# Fitting a minibinder to a bacterial hemerythrin-like domain

The site on this bacterial hemerythrin-like domain-containing protein posed a problem of mixed chemistry. Its helices displayed nonpolar side chains among acids and bases, so a binder had to cover a greasy patch without burying unpaired charges.

Target sequence: MNMIDSIEGRHAEMLQIISDLRAMMTMQQLKILPTAKTAHQLICELSDKMKAHIADQDAGIYPDLLVHEDAKLKSMAWGFINGQKPMRSQFDAYHQKWLKECDFNFTEEFLSDTHELFKMIEERIERETKVLVPTLRSAGMYEQSIAAH

Starting minibinder, 90 residues: MSEREREEEELREKLRVIVQEMKVGLILHLAKLKNVSKKTKSNILDLLADILEYVKEYLVRKKIPPKEAREIYEKTLKDFAAHIDDEYGN

This is the structural model for those sequences.
């Protein structure tokens, strides 16, 4: 398994959690306490997975791309780094508003904010799938296996 | 403090100075751009600050000597400034 395979694996995990969450994002279902607890746990897991995903890119991919001789690789990195700023702000605001106190205030505002969070994550995954991954493959980057160690 | 830790701290201090020089260089470059808002210039500076921190991670990890590190930072700023000119110039 190489770093690109790891990126795609994390994409699949996050998209599966979003799919599971969408099935329970109704006012009727969230009135059921076990369902509400499961939704909270999955949202926290989704948030943690997305933060870890970005941290892996910060630690390895962007440092490598930013010093690469190919200006197109640098330009791509600048775009993804710039896009992380509003994402980080939205995650922080969402966490402060809905996750910090661990109460389930099942309002339409919660549902709306949660669907906006899903949309942001899905749009980032799509851009990574359509731009980041193909560009890394075309440049021959990270094709060596990182498994076994 | 071990000698290796002292060497890394000395490198980080030299890199901090270079990073400030690169930020000043971009500020002066952006001052030449007409019809670009203060908010947009601030966003561009914030992006460069993030870029320089990622480059610092690379330089520390690879233990790049200060002279070569300066060359990498100067190229980083040159390429980024050229990109900004293409996007916002004239």

All structures and binding effects described here were predicted by computation, and none was measured in a laboratory.

Binder helix 2 lay along target P63, L66, V67, W78 and I81, while helix 3 met target K74 and W78. Each mutant was made from and compared with the template, meaning the best design up to that point. Residues belong to the binder unless marked as the target's.

## N43D/Y54I/E57M

In helix 2, N43 and E57 had no steady partners. Y54 hydrogen-bonded to target D58 and packed against target D58, Y62, P63, L66 and I81. Relative to the starting design, the substitutions raised predicted affinity, and this mutant became the template.

I54 kept those packing partners without the hydrogen bond, M57 reached target A59, and D43 stayed free. Position 54 apparently needed nonpolar bulk more than a hydroxyl, although no substitution could be credited alone.

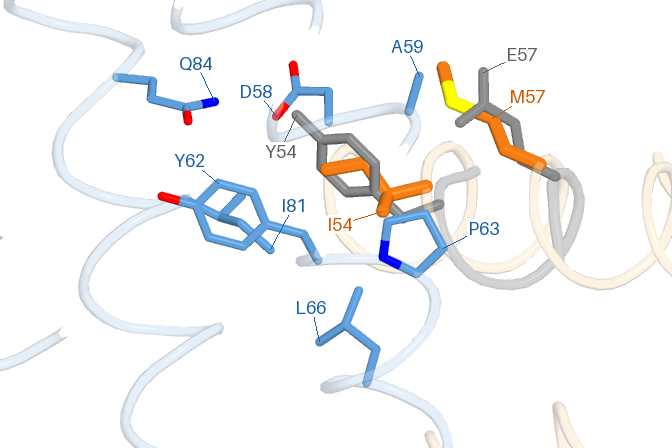
Y54I and E57M near target D58, A59, P63 and I81, with old side chains gray, new ones orange and target residues blue. Here and below, any dashes link polar atoms that lie close in one sampled model; some don't hold up in repeat predictions, and the text doesn't count them.

## L47I/F80K/H83P

L47 in helix 2 rested on target I81 and N82, and F80 and H83 in helix 3 on target W78. The modelled complex bound far less tightly than the template.

The binder shifted. I47 retained only target N82, K80 still met target W78, and P83 disengaged, while D46 lost its salt bridge to target K85. Proline may have disturbed the helix, and lysine probably made a poorer nonpolar cover.

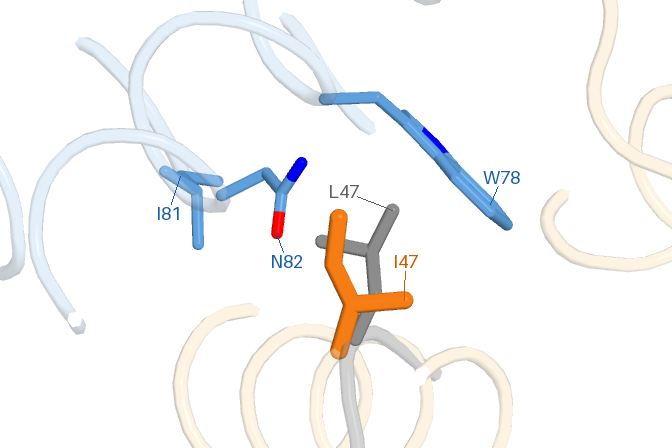
L47I beside target W78, I81 and N82.

## D46V/L47A/T76N/D79K

D46 and D79 formed salt bridges with target K85 and K74, respectively. L47 contacted target I81 and N82, and T76 grazed target L66. The substitutions brought a large loss of predicted affinity.

No reliable binding arrangement emerged. Placing lysine opposite target K74 plausibly turned attraction into repulsion, while alanine offered less packing surface.

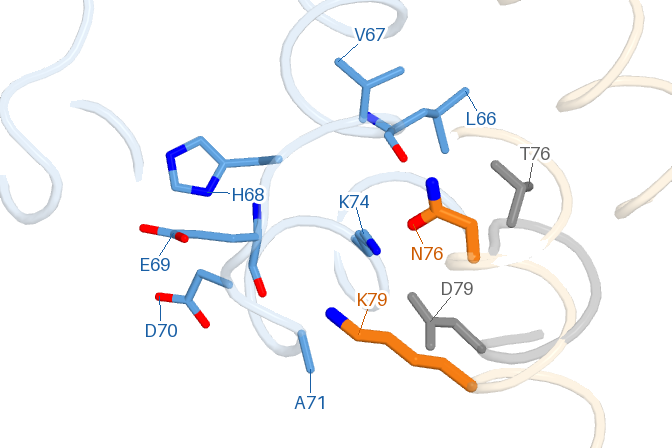
D79K and T76N laid onto the template's pose, near target L66, A71 and K74.

## D46N/Y58N/D79Q

Here amides replaced the same two aspartates, and asparagine replaced Y58, which covered target P63 and V67 from helix 2. Computed affinity fell far below the template's.

The binder could not be placed with confidence. Amides can hydrogen-bond but cannot form salt bridges, and asparagine was probably too small and polar to stand in for the ring.

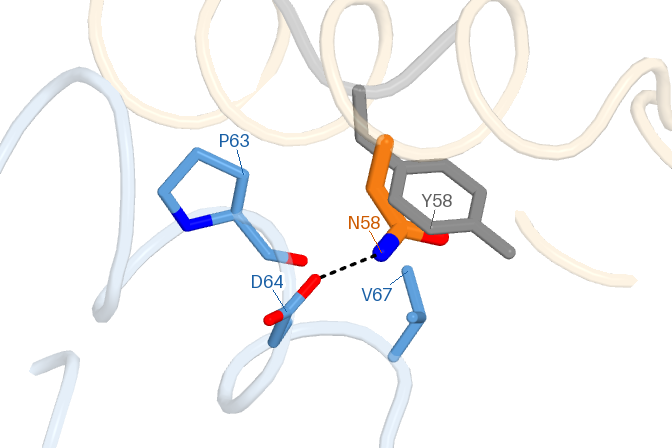
Y58N beside target P63, D64 and V67.

## V55T/R61L/F80M

V55 touched target L66, and F80 target W78. R61, in helix 2, bonded to the backbone of target A59 and paired with target D64. This mutant was predicted to bind much more weakly than the template.

M80 stayed on target W78, but T55 only brushed target L66 and V67, and L61 found no partner. Losing arginine's polar contacts while putting a hydroxyl beside nonpolar residues may explain the result.

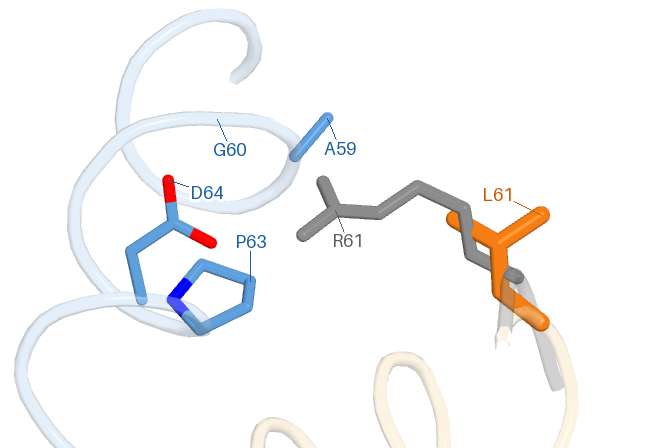
R61L near target A59, P63 and D64.

## L47E/R61M/H83Q

L47 lay against target I81 and N82, R61 held target A59 and D64, and H83 leaned on target W78. The mutant showed a loss of predicted affinity, and the template stayed.

E47 hydrogen-bonded to target W78 and N82, and Q83 to target S75, while I44 and L48 gained packing on target W78. However, position 47 left target I81, M61 scarcely reached target A59, and the salt bridges to target D64 and K85 disappeared. The new hydrogen bonds may not have repaid the cost of drawing glutamate out of water.

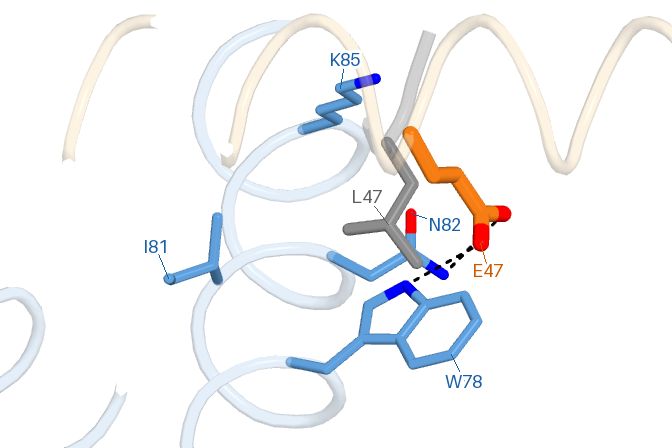
L47E among target W78, I81, N82 and K85.

## D46A/K75S/F80L

D46 paired with target K85, K75 sat near the like charge of target K74, and F80 covered target W78. Together, the substitutions sharply lowered expected affinity.

A46 and S75 made only glancing contact with those lysines, and L80 remained against target W78. The missing salt bridge may have mattered in this template, but the contacts did not account well for so large a drop.

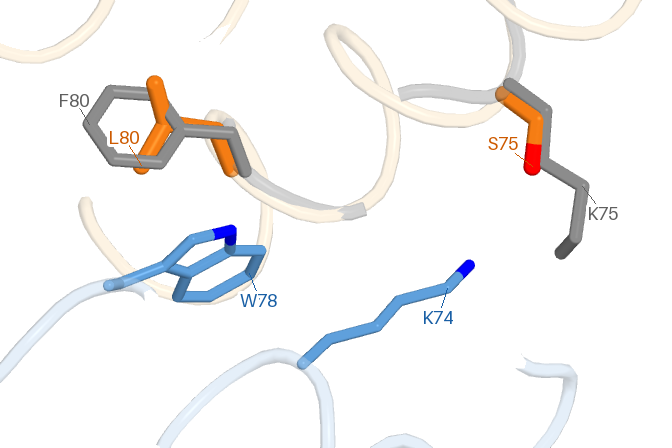
F80L and K75S beside target K74 and W78.

## Y58K/R61Y/D79S

Y58 lay over target P63 and V67, R61 engaged target A59 and D64, and D79 paired with target K74. The resulting complex was computed to be far weaker than the template's.

Its geometry was uncertain. Although helix 2 still carried an aromatic and a basic residue here, exchanging their places probably matched neither to its surroundings. Serine also removed a countercharge for target K74.

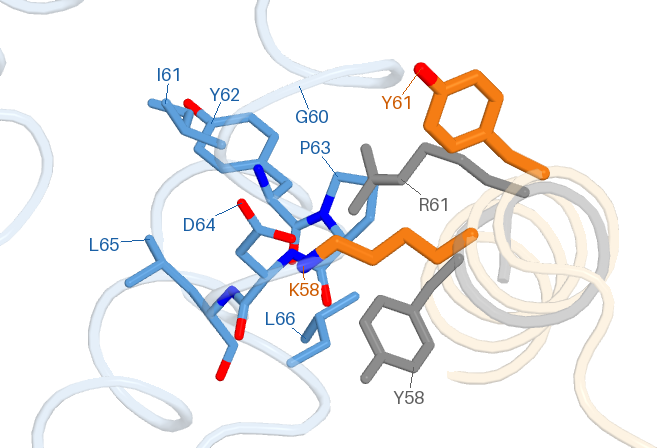
Y58K and R61Y laid onto the template's pose, near target P63, D64 and L66.

## D46N/L47K/I51L

Along helix 2, D46 met target K85, L47 met target I81 and N82, and I51 sat against target L66 and W78. Predicted affinity suffered a large loss.

No dependable pose was available to inspect. Lysine would have brought charge to a largely nonpolar contact, and leucine, though the same size as isoleucine, branches differently and might have fitted less well.

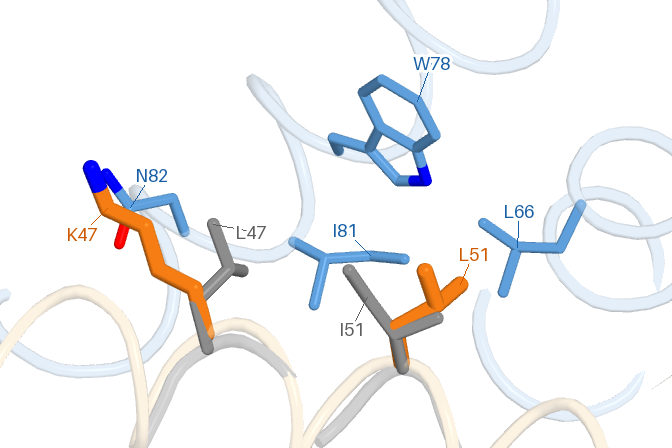
I51L and L47K laid onto the template's pose, with target L66, W78, I81 and N82.

## M57E/E71K/F80L

M57 touched target A59, E71 in helix 3 had no steady partner, and F80 rested on target W78. The substitutions raised predicted affinity, and this mutant became the template, retaining N43D/Y54I with glutamate restored at position 57.

L80 contacted target K74 and W78, while E57 and K71 made no lasting contact. L47 and L48 gained target W78, and I51 gained target I81. In exchange, R61 lost its salt bridge, I54 left target Y62, and D79 left target W78.

The smaller leucine may have let the helices settle around the tryptophan. Yet F80L had also appeared in the much weaker prediction for D46A/K75S/F80L, so its companions evidently mattered.

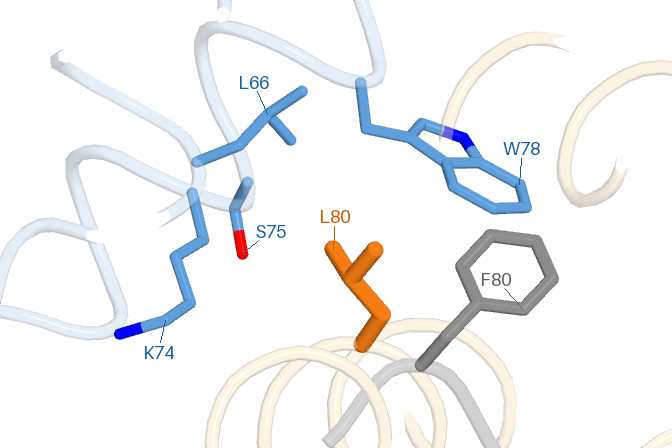
F80L among target L66, K74, S75 and W78.

## L47M/V55R/Y58F/I72V

L47 now touched target W78, I81 and N82. V55 met target L66, Y58 covered target P63 and V67, and I72 reached target V67 from helix 3. The modelled mutant bound far less tightly than the new template.

It occupied a different surface, with M47 on target Q29 and F58 on target Q41, L42 and E45. R55 made only faint contacts and V72 no steady ones. Arginine may have been too long and polar for valine's place at the original site.

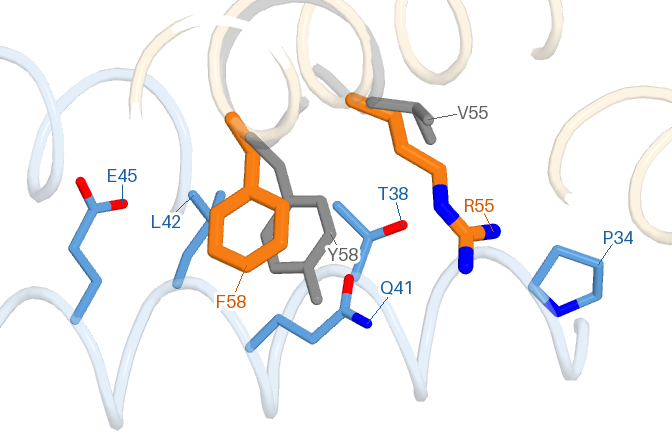
Y58F and V55R near target P34, T38, Q41, L42 and E45, with the old binder laid onto the new pose.

## D46E/L48I/I51W/R61F

D46 only skimmed target K85 in this template. L48 touched target W78, I51 nestled among target L66, W78 and I81, and R61 bonded to the backbone of target A59. The prediction was a large loss of affinity.

The binder found no convincing placement. Tryptophan probably overfilled position 51, and phenylalanine could not supply arginine's side-chain hydrogen bond.

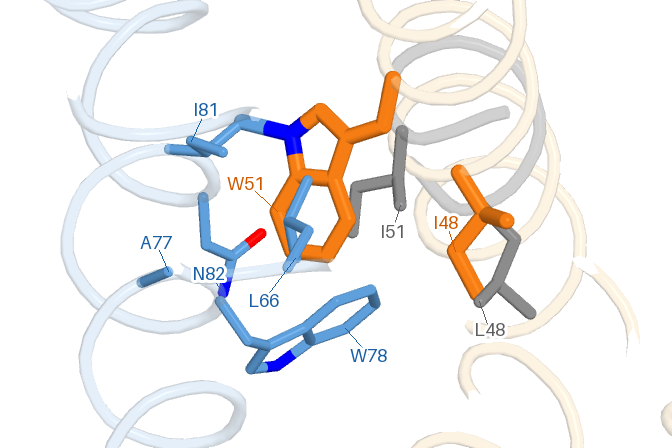
I51W and L48I near target L66, W78 and I81.

## L47Y/Y58I/D79V

L47 contacted target W78, I81 and N82, and Y58 target P63 and V67. D79 lay against target A71 and paired with target K74. Replacing them greatly lowered computed affinity.

The new contacts could not be established. Tyrosine may have crowded position 47, while isoleucine offered less reach than the ring it replaced and valine no charge.

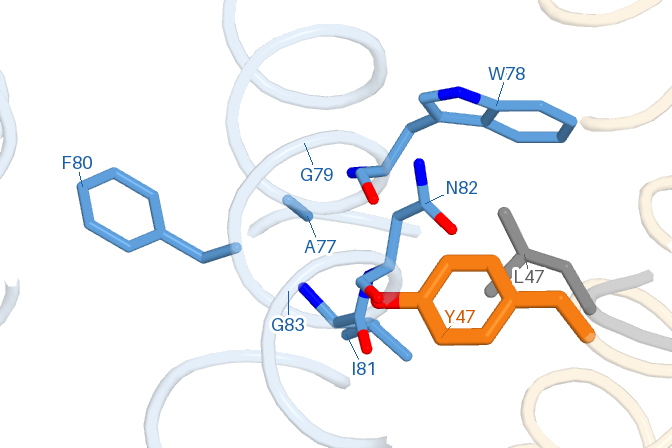
L47Y laid onto the template's pose, beside target W78, I81 and N82.

## L47I/L48F/K75A/L80I

L47, L48 and L80 all touched target W78, whereas K75 merely grazed target E69 and K74. This complex was expected to hold much less tightly than the template's.

No trustworthy pose resulted, even though every replacement was nonpolar. This suggested that shape mattered around the tryptophan, although an effect of K75A could not be excluded.

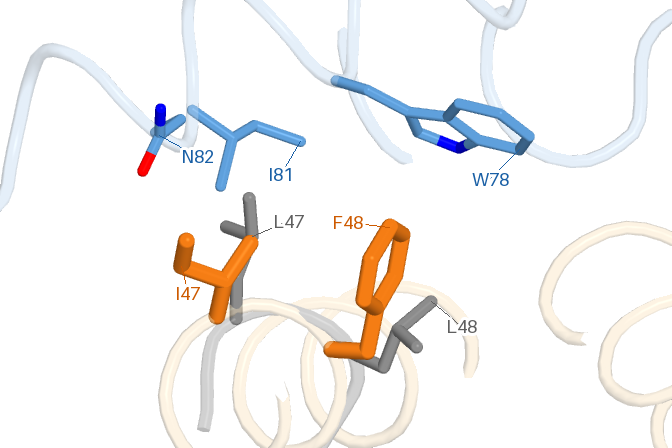
L47I and L48F beside target W78, I81 and N82.

## L47M/I51W/D79W

L47 and I51 shared target W78 and I81, and D79 paired with target K74. The mutant registered a steep loss of predicted affinity.

Its position on the target remained unresolved. The tryptophans probably demanded more room than the interface offered, and one of them also replaced a salt-bridging acid.

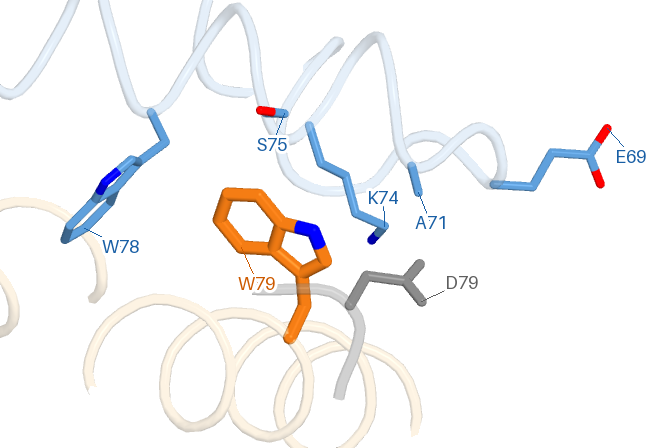
D79W near target A71, K74, S75 and W78.

## I51S/Y58R/K75E

I51 and Y58 together covered target P63, L66, V67, W78 and I81, while K75 lay at the fringe by target E69 and K74. Relative to the template, modelled affinity was much lower.

No clear binding mode appeared. Any attraction between E75 and target K74 was presumably outweighed by making two central packing residues polar.

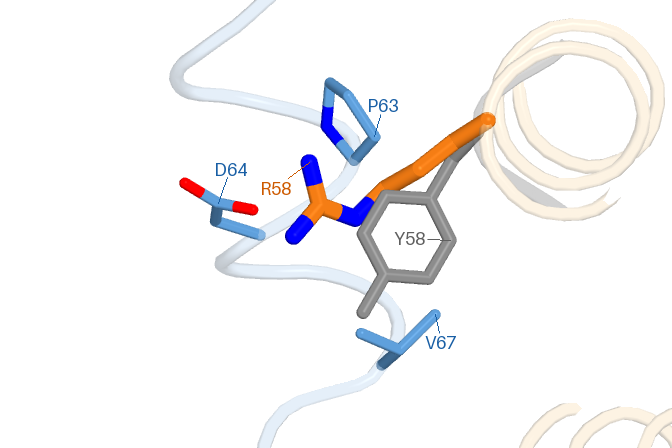
Y58R laid onto the template's pose, with target P63, D64 and V67.

## A31S/L33M/D50R/K63G

A31 in helix 1 and the loop residues L33 and K63 had no steady target contacts. Neither did D50 in helix 2, although it had paired with target K85 in the starting design. The mutant was predicted to bind more tightly than the template and replaced it.

R50 formed a salt bridge with target D58 and a hydrogen bond with target Q84, despite lying near the like charge of target R88. I54 regained packing on target D58, and H83 lost a hydrogen bond to target W78. As the only new residue touching the target, arginine was the likeliest contributor, but the others could have acted through the fold.

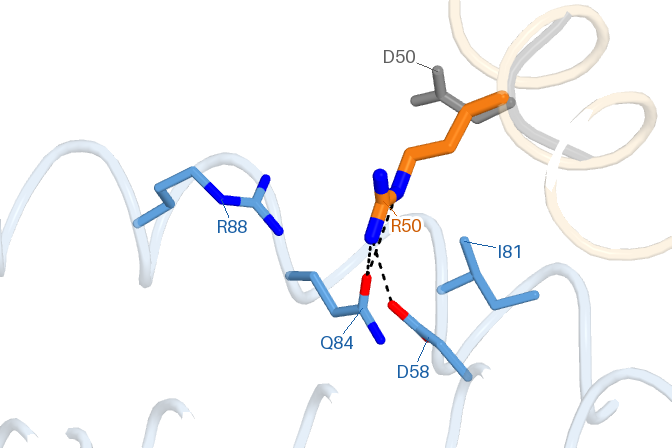
D50R among target D58, I81, Q84 and R88.

## What the predictions favored

The best design carried A31S/L33M/N43D/D50R/Y54I/K63G/E71K/F80L. Its predicted binding was far better than the starting design's, and its interface was modelled with confidence.

Final sequence: MSEREREEEELREKLRVIVQEMKVGLILHLSKMKNVSKKTKSDILDLLARILEIVKEYLVRKGIPPKEARKIYEKTLKDLAAHIDDEYGN

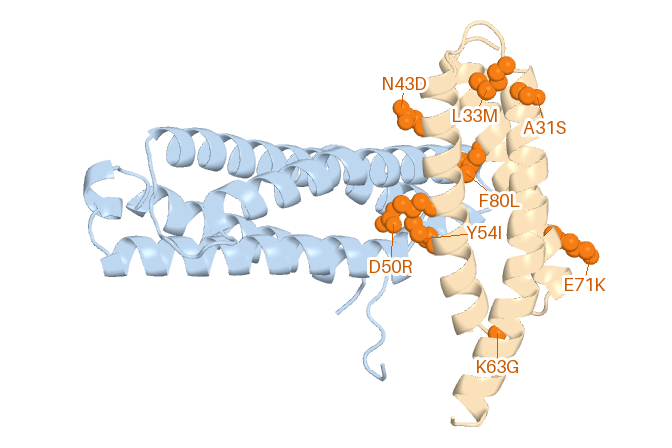
The whole final complex, with the target pale blue, the binder pale orange and side chains that differ from the start as orange spheres.

The predictions favored a closely fitted, mostly aliphatic core. L47, I51, L80 and I84 surrounded target W78, I54 spanned target D58, P63 and I81, and V55 and I72 met target L66 and V67, respectively. Y58 supplied a broad ring over target P63 and V67. Every mutant that altered L47, I51 or Y58 had lower predicted affinity, although each carried other substitutions too.

Around that core, the models favored polar groups with specific partners: an acid at 79 for target K74, arginine at 50 for target D58 and Q84, and arginine at 61 for the backbone of target A59. T76 hydrogen-bonded to the backbone of target L66, and H83 to target S75.

The disfavored combinations put charged or small polar residues into the core, enlarged positions 47 or 51 to aromatics, placed proline in helix 3, or removed D79 or R61. In these predictions, the target preferred medium-sized nonpolar side chains shaped to its tryptophan, bordered by tyrosine at 58 and complementary charges at the rim.